# Side-chain replacements in a minibinder for a bacterial thioesterase

The starting design is a 69-residue helical minibinder, modelled against the strands and nearby loops of a bacterial acyl-CoA thioester hydrolase (thioesterase-3).

Target sequence: MDDNGFSIFTTRLQVRPDDIDLNAHVHHSRYLDYVLAARFDQMERCYGMSMGQFLERGLSWFVRTAHIEHLRPLAMGQWMTVETRIGNIGRRGVRVDFEIHREVDGRLCAEGYFDYQLVSRDSGRPVTLPEDIVEQYSL

Starting binder: SDEEEIQAGIEEMASLIRQGDPEAAFDYADQFQAKFFKERGKGPTSPEYQKASREFLRVFREALERANQ

The predicted pose of the binder on its target:
Amino acid sequence: MDDNGFSIFTTRLQVRPDDIDLNAHVHHSRYLDYVLAARFDQMERCYGMSMGQFLERGLSWFVRTAHIEHLRPLAMGQWMTVETRIGNIGRRGVRVDFEIHREVDGRLCAEGYFDYQLVSRDSGRPVTLPEDIVEQYSL
Amino acid sequence: SDEEEIQAGIEEMASLIRQGDPEAAFDYADQFQAKFFKERGKGPTSPEYQKASREFLRVFREALERANQ
């Protein structure tokens, strides 16, 4: 993953039995779940920003766009590493880039990005990212 | 030196992989980095921590690939 000045964080995950489709490979929809699980772990562990903290402020993150390129399969019982970083910080949201590598040979299995938008829980409308959140993400 | 300590940590992680325990290796690497950089006032987003994390991950993948051959 190229260095763009934003921090890169990595989470190790294992393919679960219920992730497998009829072809004995991870169903394509499960890859997005891996990235979301990894990012939530990284947000709290690395940035100190939990989902509960956003909810207490009346804020939530909305996934506006998800883009994924499927390159190589993952199979039952295999381990993966999920790398994420900020791709861009906008006025009301962020792009999070990701890469998934399988451990068996270290090869790239999937890559892409999520476009997140910060919204008010009360109104459901987009809000400007608070300065403290922008500063924390820019670390 | 700091670089020598980081390399020793990387080698310990690689040793755990060669012993067949990649879960312990990954956990060791995370704990080593957290302690090492906390003692130096650096968080996970600092450039030094980021540089070390990339090297740990590179060696983790390389060692696992060799162990699986």
């Amino acid at each position: 993953m190229d260095d763009n000045g934003f921090s890169i964080f990595t989470t190790r995950l294992q393919v679960r039995p219920d992730d497998i489709d009829l072809n004995a490979h991870v169903h394509h929809s499960r890859y997005l779940d891996y990235v979301l699980a990894a990012r939530f772990d990284q947000m709290e562990r690395c940035y100190g920003m939990s989902m509960g903290q956003f909810l207490e402020r009346g804020l939530s993150w909305f996934v506006r766009t998800a883009h994924i390129e499927h390159l190589r399969p993952l199979a039952m019982g295999q381990w993966m590493t999920v790398e994420t970083r900020i791709g861009n910080i906008g006025r009301r949201g962020v792009r999070v880039d990701f890469e998934i590598h399988r451990e068996v040979d270290g090869r790239l299995c999937a890559e892409g990005y999520f476009d997140y938008q910060l919204v008010s829980r009360d109104s459901g409308r987009p809000v400007t990212l608070p300065e403290d959140i922008v500063e924390q993400y820019s670390l | 030196s700091d670089e020598e300590e980081i390399q020793a940590g990387i080698e310990e992680m690689a040793s755990l992989i060669r012993q067949g325990d990649p879960e312990a290796a990954f956990d060791y690497a995370d704990q080593f980095q957290a302690k090492f950089f906390k003692e130096r006032g650096k968080g996970p987003t600092s450039p030094e921590y980021q540089k070390a994390s990339r090297e740990f991950l590179r060696v983790f993948r390389e060692a696992l690939e060799r162990a699986n051959q």

Every structure here is a prediction, and every verdict on binding is computed from those structures rather than measured.

The binder's third helix supplies much of the interface. Its Q50 meets target S7 and I8, its L57 and R61 lie on the strands around target E83, and its F60, L64 and N68 reach the loop carrying target E103 and V104. From the second helix, binder F26 rests against target R12, while a binder loop sets P44 and T45 against target C46 and Y47.

1. Problem: Is predicted binding stronger or weaker with E23S? Solution: Much stronger. In the binder's second helix, glutamate only grazes target R12, whereas serine hydrogen-bonds to it. A short hydroxyl side chain apparently suits this spacing better than a long acidic one, despite the arginine's positive charge. This design becomes the baseline.

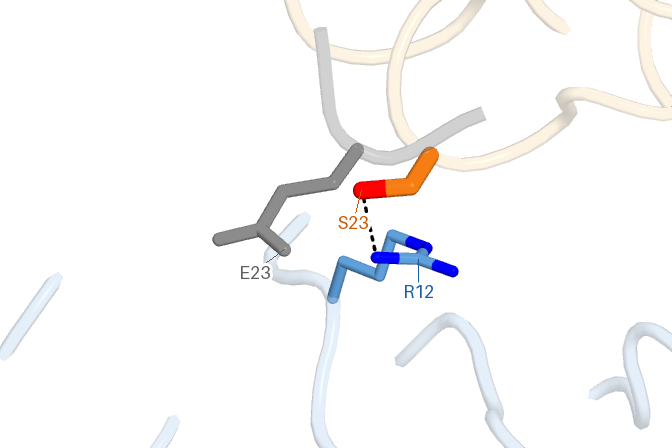
Binder replacement E23S beside target R12, with the old side chain in gray, the new one in orange and the target in blue. In every panel, a dashed line is a polar contact in that particular model; the discussion ignores those that don't recur across predictions.

2. Problem: Does P44L raise predicted binding? Solution: No, it lowers it sharply. The binder's loop proline rests against target C46, but with leucine the binder has no reliable placement. Proline restricts the backbone, so it may hold this loop in a shape that fits the target. The baseline keeps P44.

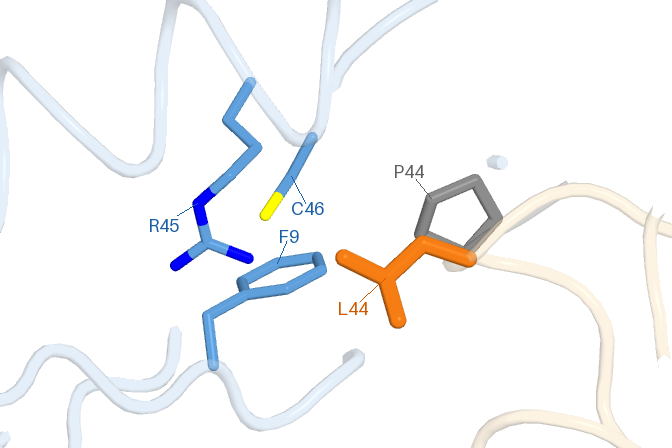
P44L with target F9, R45 and C46.

3. Problem: Should L57H count as a gain in binding? Solution: No, a large loss is predicted. Leucine on the third helix lies against target T10 and E83, and the histidine design yields no trustworthy complex. A flat, polar ring is probably a poor substitute for leucine's branched hydrocarbon on these strands. Leucine stays.

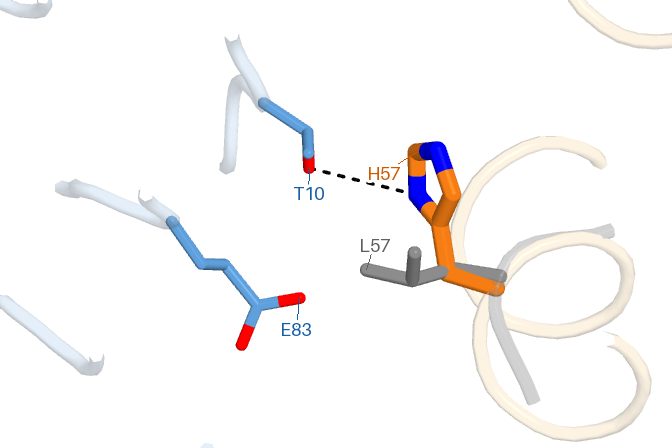
L57H with target T10 and E83.

4. Problem: Could Q50G weaken the interaction? Solution: Yes, it is expected to weaken it greatly. Binder Q50 touches target S7 and I8 and hydrogen-bonds to the I8 backbone. Glycine has no side chain for either job and may also loosen the helix. The binder's position becomes uncertain, and the baseline stands.

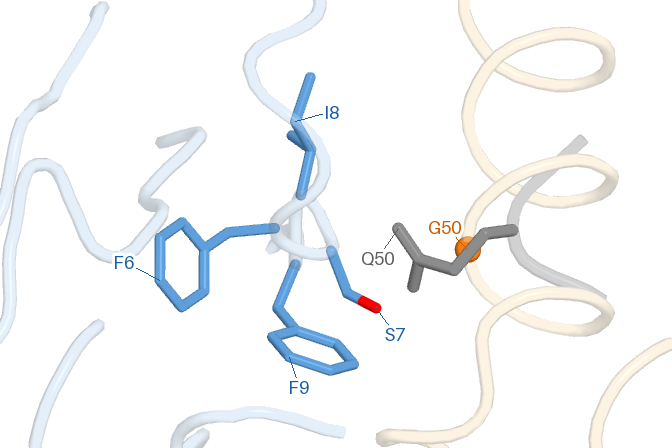
Q50G with target F6, S7, I8 and F9.

5. Problem: The claim is that P44W binds better than the baseline. Agree or disagree? Solution: Disagree; it is predicted to bind far worse. Proline's contact with target C46 gives way to an unresolved interface. As with leucine, extra hydrophobic surface seems unable to make up for the compact, rigid ring. The replacement is dropped.

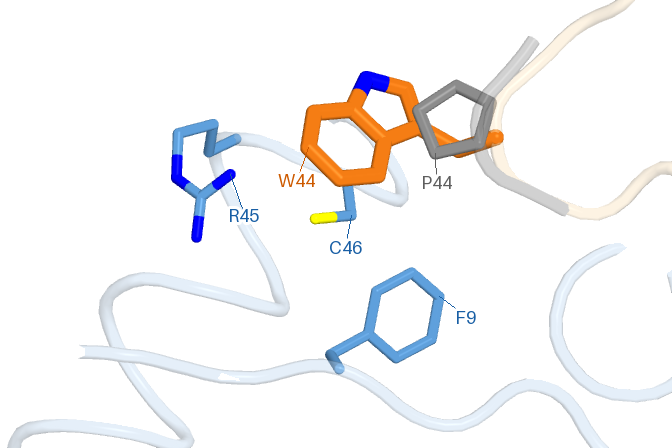
P44W with target F9, R45 and C46.

6. Problem: Would S23W make a stronger or a weaker candidate? Solution: Much weaker, by prediction. Tryptophan removes the hydroxyl that bonds to target R12, and no dependable binding arrangement emerges. Since serine outranks both glutamate and tryptophan, this position seems to prefer something small and polar. Serine remains.

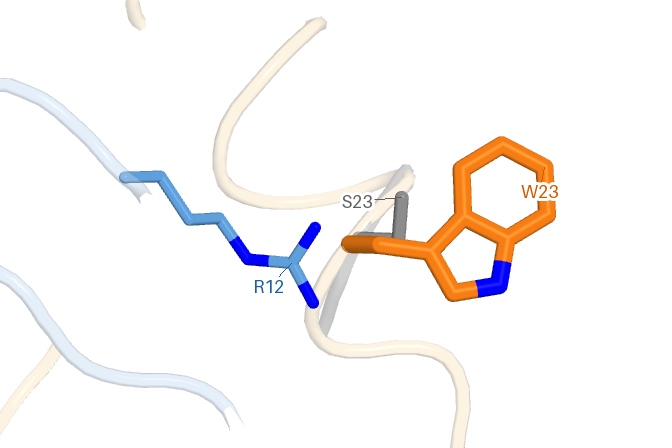
S23W near target R12, with the variant laid onto the earlier design's pose.

7. Problem: Which word fits the modelled binding of R61Y, stronger or weaker? Solution: Weaker, by a wide margin. Arginine on the third helix forms a salt bridge with target E83 and leans on target H101. Neutral tyrosine cannot pair charges, which may contribute to the loss, though its own contacts are too uncertain to read. The baseline is unchanged.

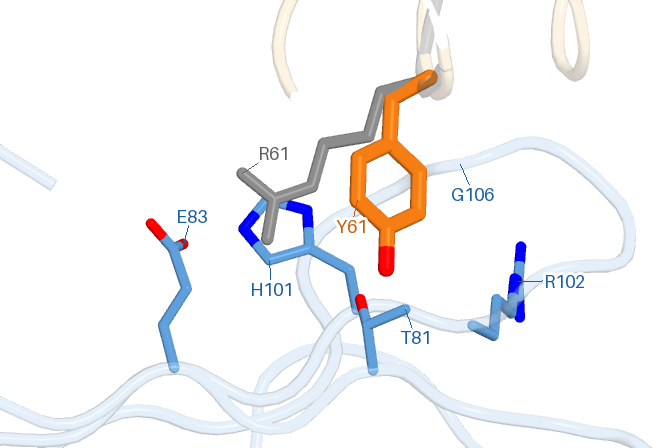
R61Y superimposed on the earlier design's pose, with target T81, E83 and H101.

8. Problem: Does Q50S increase computed binding? Solution: It doesn't; binding is predicted to fall steeply. Serine can form hydrogen bonds, but it is probably too short to reach the backbone of target I8 as glutamine does. The design finds no convincing seat on the target and is set aside.

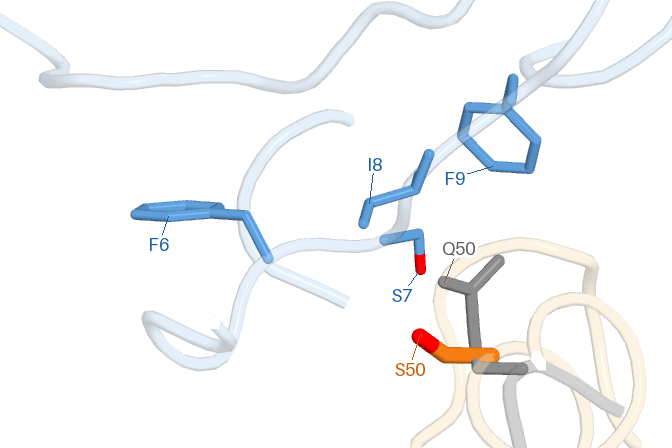
Q50S with target F6, S7, I8 and F9.

9. Problem: Is P22V a gain-of-binding replacement? Solution: No, it loses a great deal of predicted binding. This second-helix proline only brushes target R12, yet valine leaves the complex poorly defined. So slight a contact does not explain the loss; proline may instead help shape the start of the helix. It is retained.

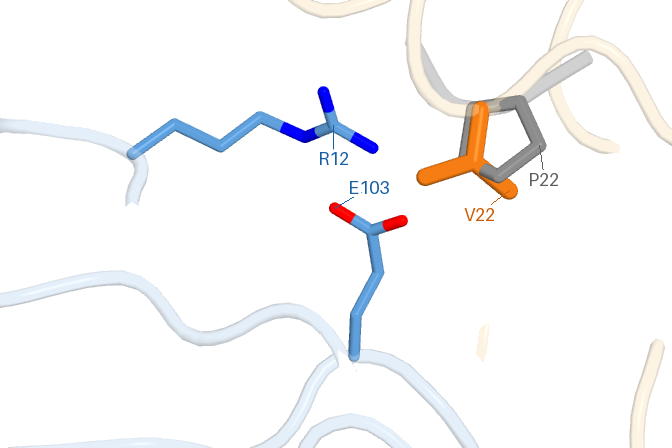
P22V overlaid on the earlier design's pose, with target R12 and E103.

10. Problem: Might R54K weaken the hold on the target? Solution: Yes, the modelled interaction is far weaker. Arginine on the third helix makes a salt bridge with target D3, while the lysine design cannot be placed with confidence. Both are positive, so arginine's longer reach or broad hydrogen-bonding head may be what matters. The baseline keeps R54.

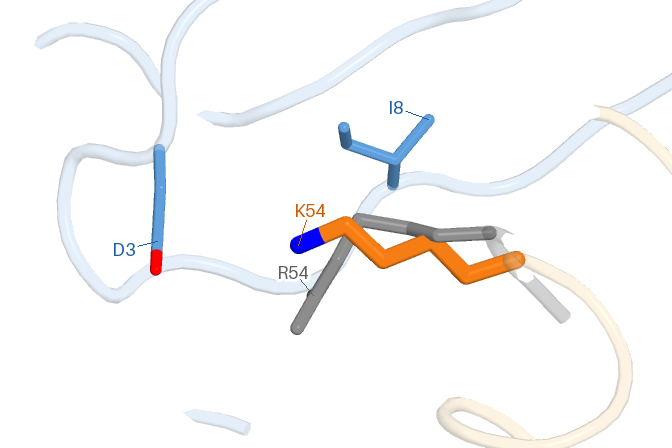
R54K with target D3 and I8.

11. Problem: Q50R is claimed to beat the baseline. Do the predictions agree? Solution: They disagree, ranking it far lower. Glutamine's neutral amide bonds to the backbone of target I8, and arginine offers no clear arrangement in its place. The longer, charged side chain plausibly fits this spot poorly. Glutamine stays.

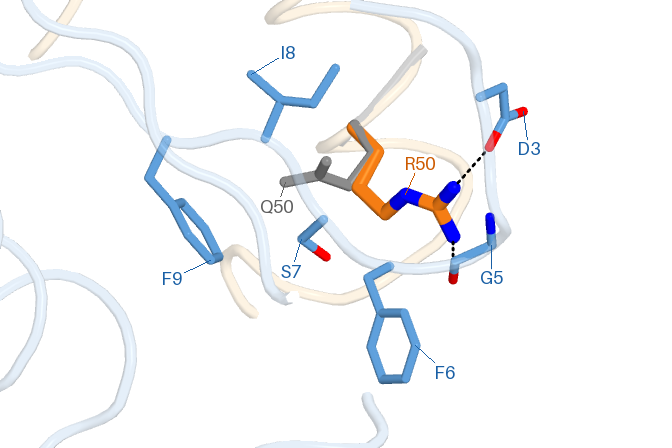
Q50R with target D3, S7, I8 and neighboring residues.

12. Problem: Would Q50F be a stronger or a weaker candidate for binding? Solution: A far weaker one, as computed. Phenylalanine's ring cannot reproduce the hydrogen bond to target I8, and the binding mode is left in doubt. Together with glycine, serine and arginine, it suggests that both glutamine's length and its amide matter. The baseline holds.

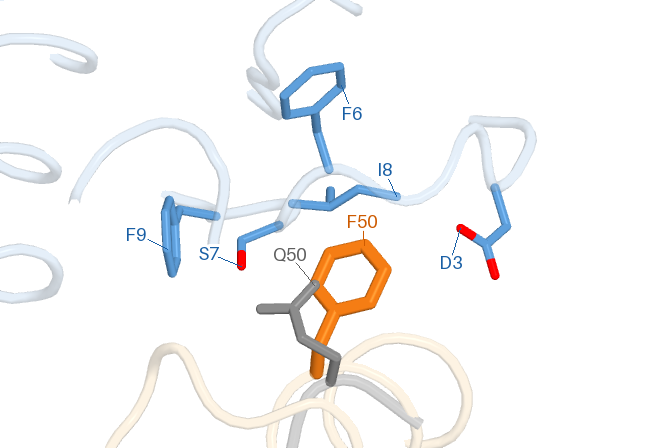
Q50F laid onto the earlier design's pose, with target D3, F6, S7, I8 and F9.

13. Problem: Stronger or weaker: which describes binding with P22A? Solution: Much weaker, in the model. Where proline skims target R12, alanine skims both R12 and target E103, but the binder shifts and its L57 loses contact with target T10. As with valine, the effect may be indirect, through the shape of the second helix. Proline is kept.

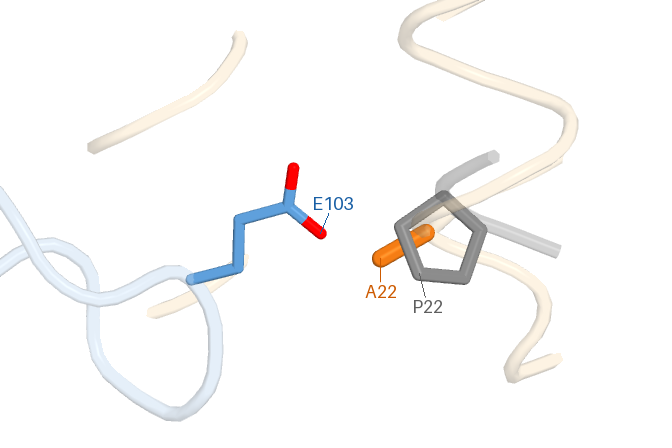
P22A with target E103.

14. Problem: Does R61K improve expected binding? Solution: No, it reduces it greatly. Lysine keeps both the salt bridge to target E83 and the contact with target H101, so these contacts do not account for the drop. Given the tyrosine result too, arginine's flat guanidinium group may offer something beyond charge. Binder R61 stays.

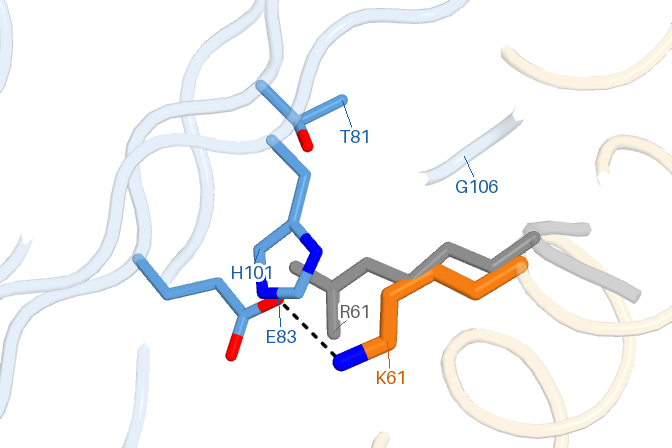
R61K with target T81, E83, H101 and G106.

15. Problem: Should F60Y be considered a gain in binding? Solution: Yes, a gain is predicted. Phenylalanine on the third helix simply rests against target E103, whereas tyrosine hydrogen-bonds to it, so the added hydroxyl likely suits this acidic neighbor. Elsewhere, binder R54 gains packing against target D3, and binder L57 loses its contact with target T10. This design, carrying S23 and Y60, becomes the baseline.

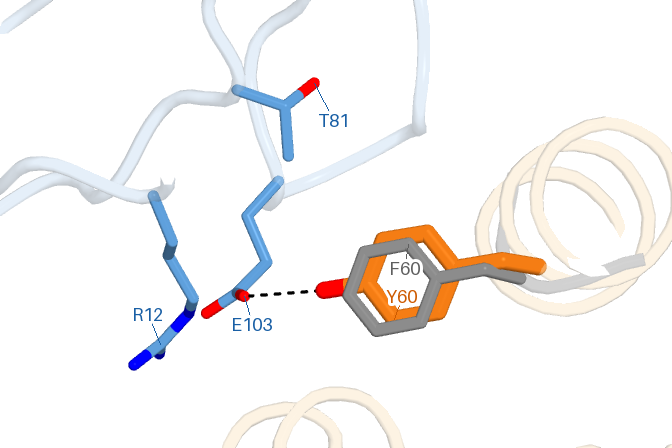
F60Y with target R12, T81 and E103.

16. Problem: Could L64A weaken the interaction? Solution: Unlikely; it is predicted to strengthen it. Leucine on the third helix touches target E103 and G106, and alanine keeps only E103. Binder T45 regains a backbone hydrogen bond to target S7, binder L57 returns to target T10, and binder Y60 adds a hydrogen bond to target R12. In exchange, binder P22 loses packing with target E103, and binder F26 with target T10 and T81. The smaller side chain may let the helix settle more favorably. A64 joins the baseline.

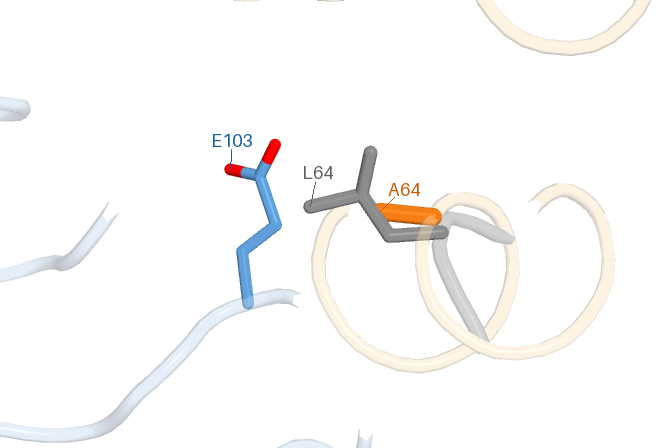
L64A beside target E103, with the old binder laid onto the new pose.

17. Problem: The claim is that E65V makes a better binder than the baseline. Agree or disagree? Solution: Agree, its computed binding is better. Both side chains lie against target D105 from the third helix, so the contacts alone do not explain the gain. A reasonable inference is that neutral valine removes repulsion between two acidic groups. V65 is carried forward.

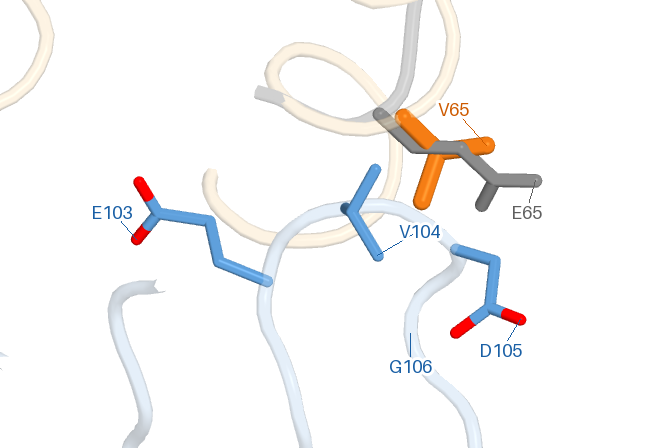
E65V with target E103, V104, D105 and G106.

The best design overall combines E23S, F60Y, L64A and E65V. Its interface is modelled with confidence, and its predicted binding is far better than the starting design's.

Final binder: SDEEEIQAGIEEMASLIRQGDPSAAFDYADQFQAKFFKERGKGPTSPEYQKASREFLRVYREAAVRANQ

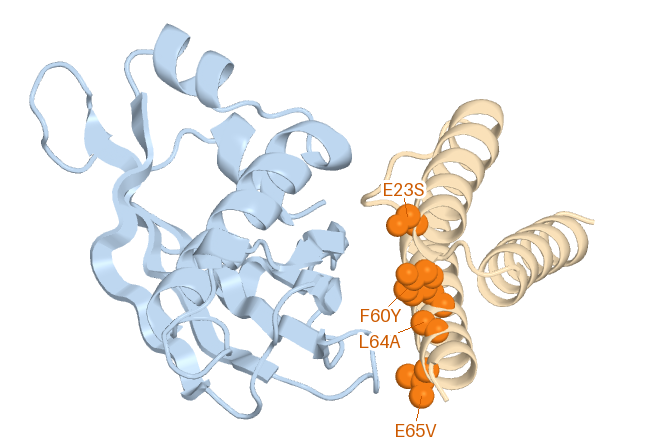
The whole final complex, with the target in pale blue, the binder in pale orange and side chains that differ from the start as orange spheres.

For this target, the predictions favor a third helix anchored by glutamine at binder position 50 against the target I8 backbone, leucine at 57 over target T10 and E83, and arginines at 54 and 61 facing target D3 and E83. They also favor prolines at binder positions 22 and 44, perhaps for backbone shape. Binder F26 and T45 sit in the interface too, though no replacement tests them.

Around target R12 and E103, hydroxyl groups do well: a small serine at binder position 23 and a tyrosine at 60. Facing the target's acidic loop at E103 and D105, the predictions prefer compact, uncharged residues, alanine at 64 and valine at 65. They disfavor bulk at 23, histidine at 57, an acid at 65, and giving up either proline or the glutamine at 50. Even lysine, with the same charge, is predicted to be a poor stand-in for either arginine.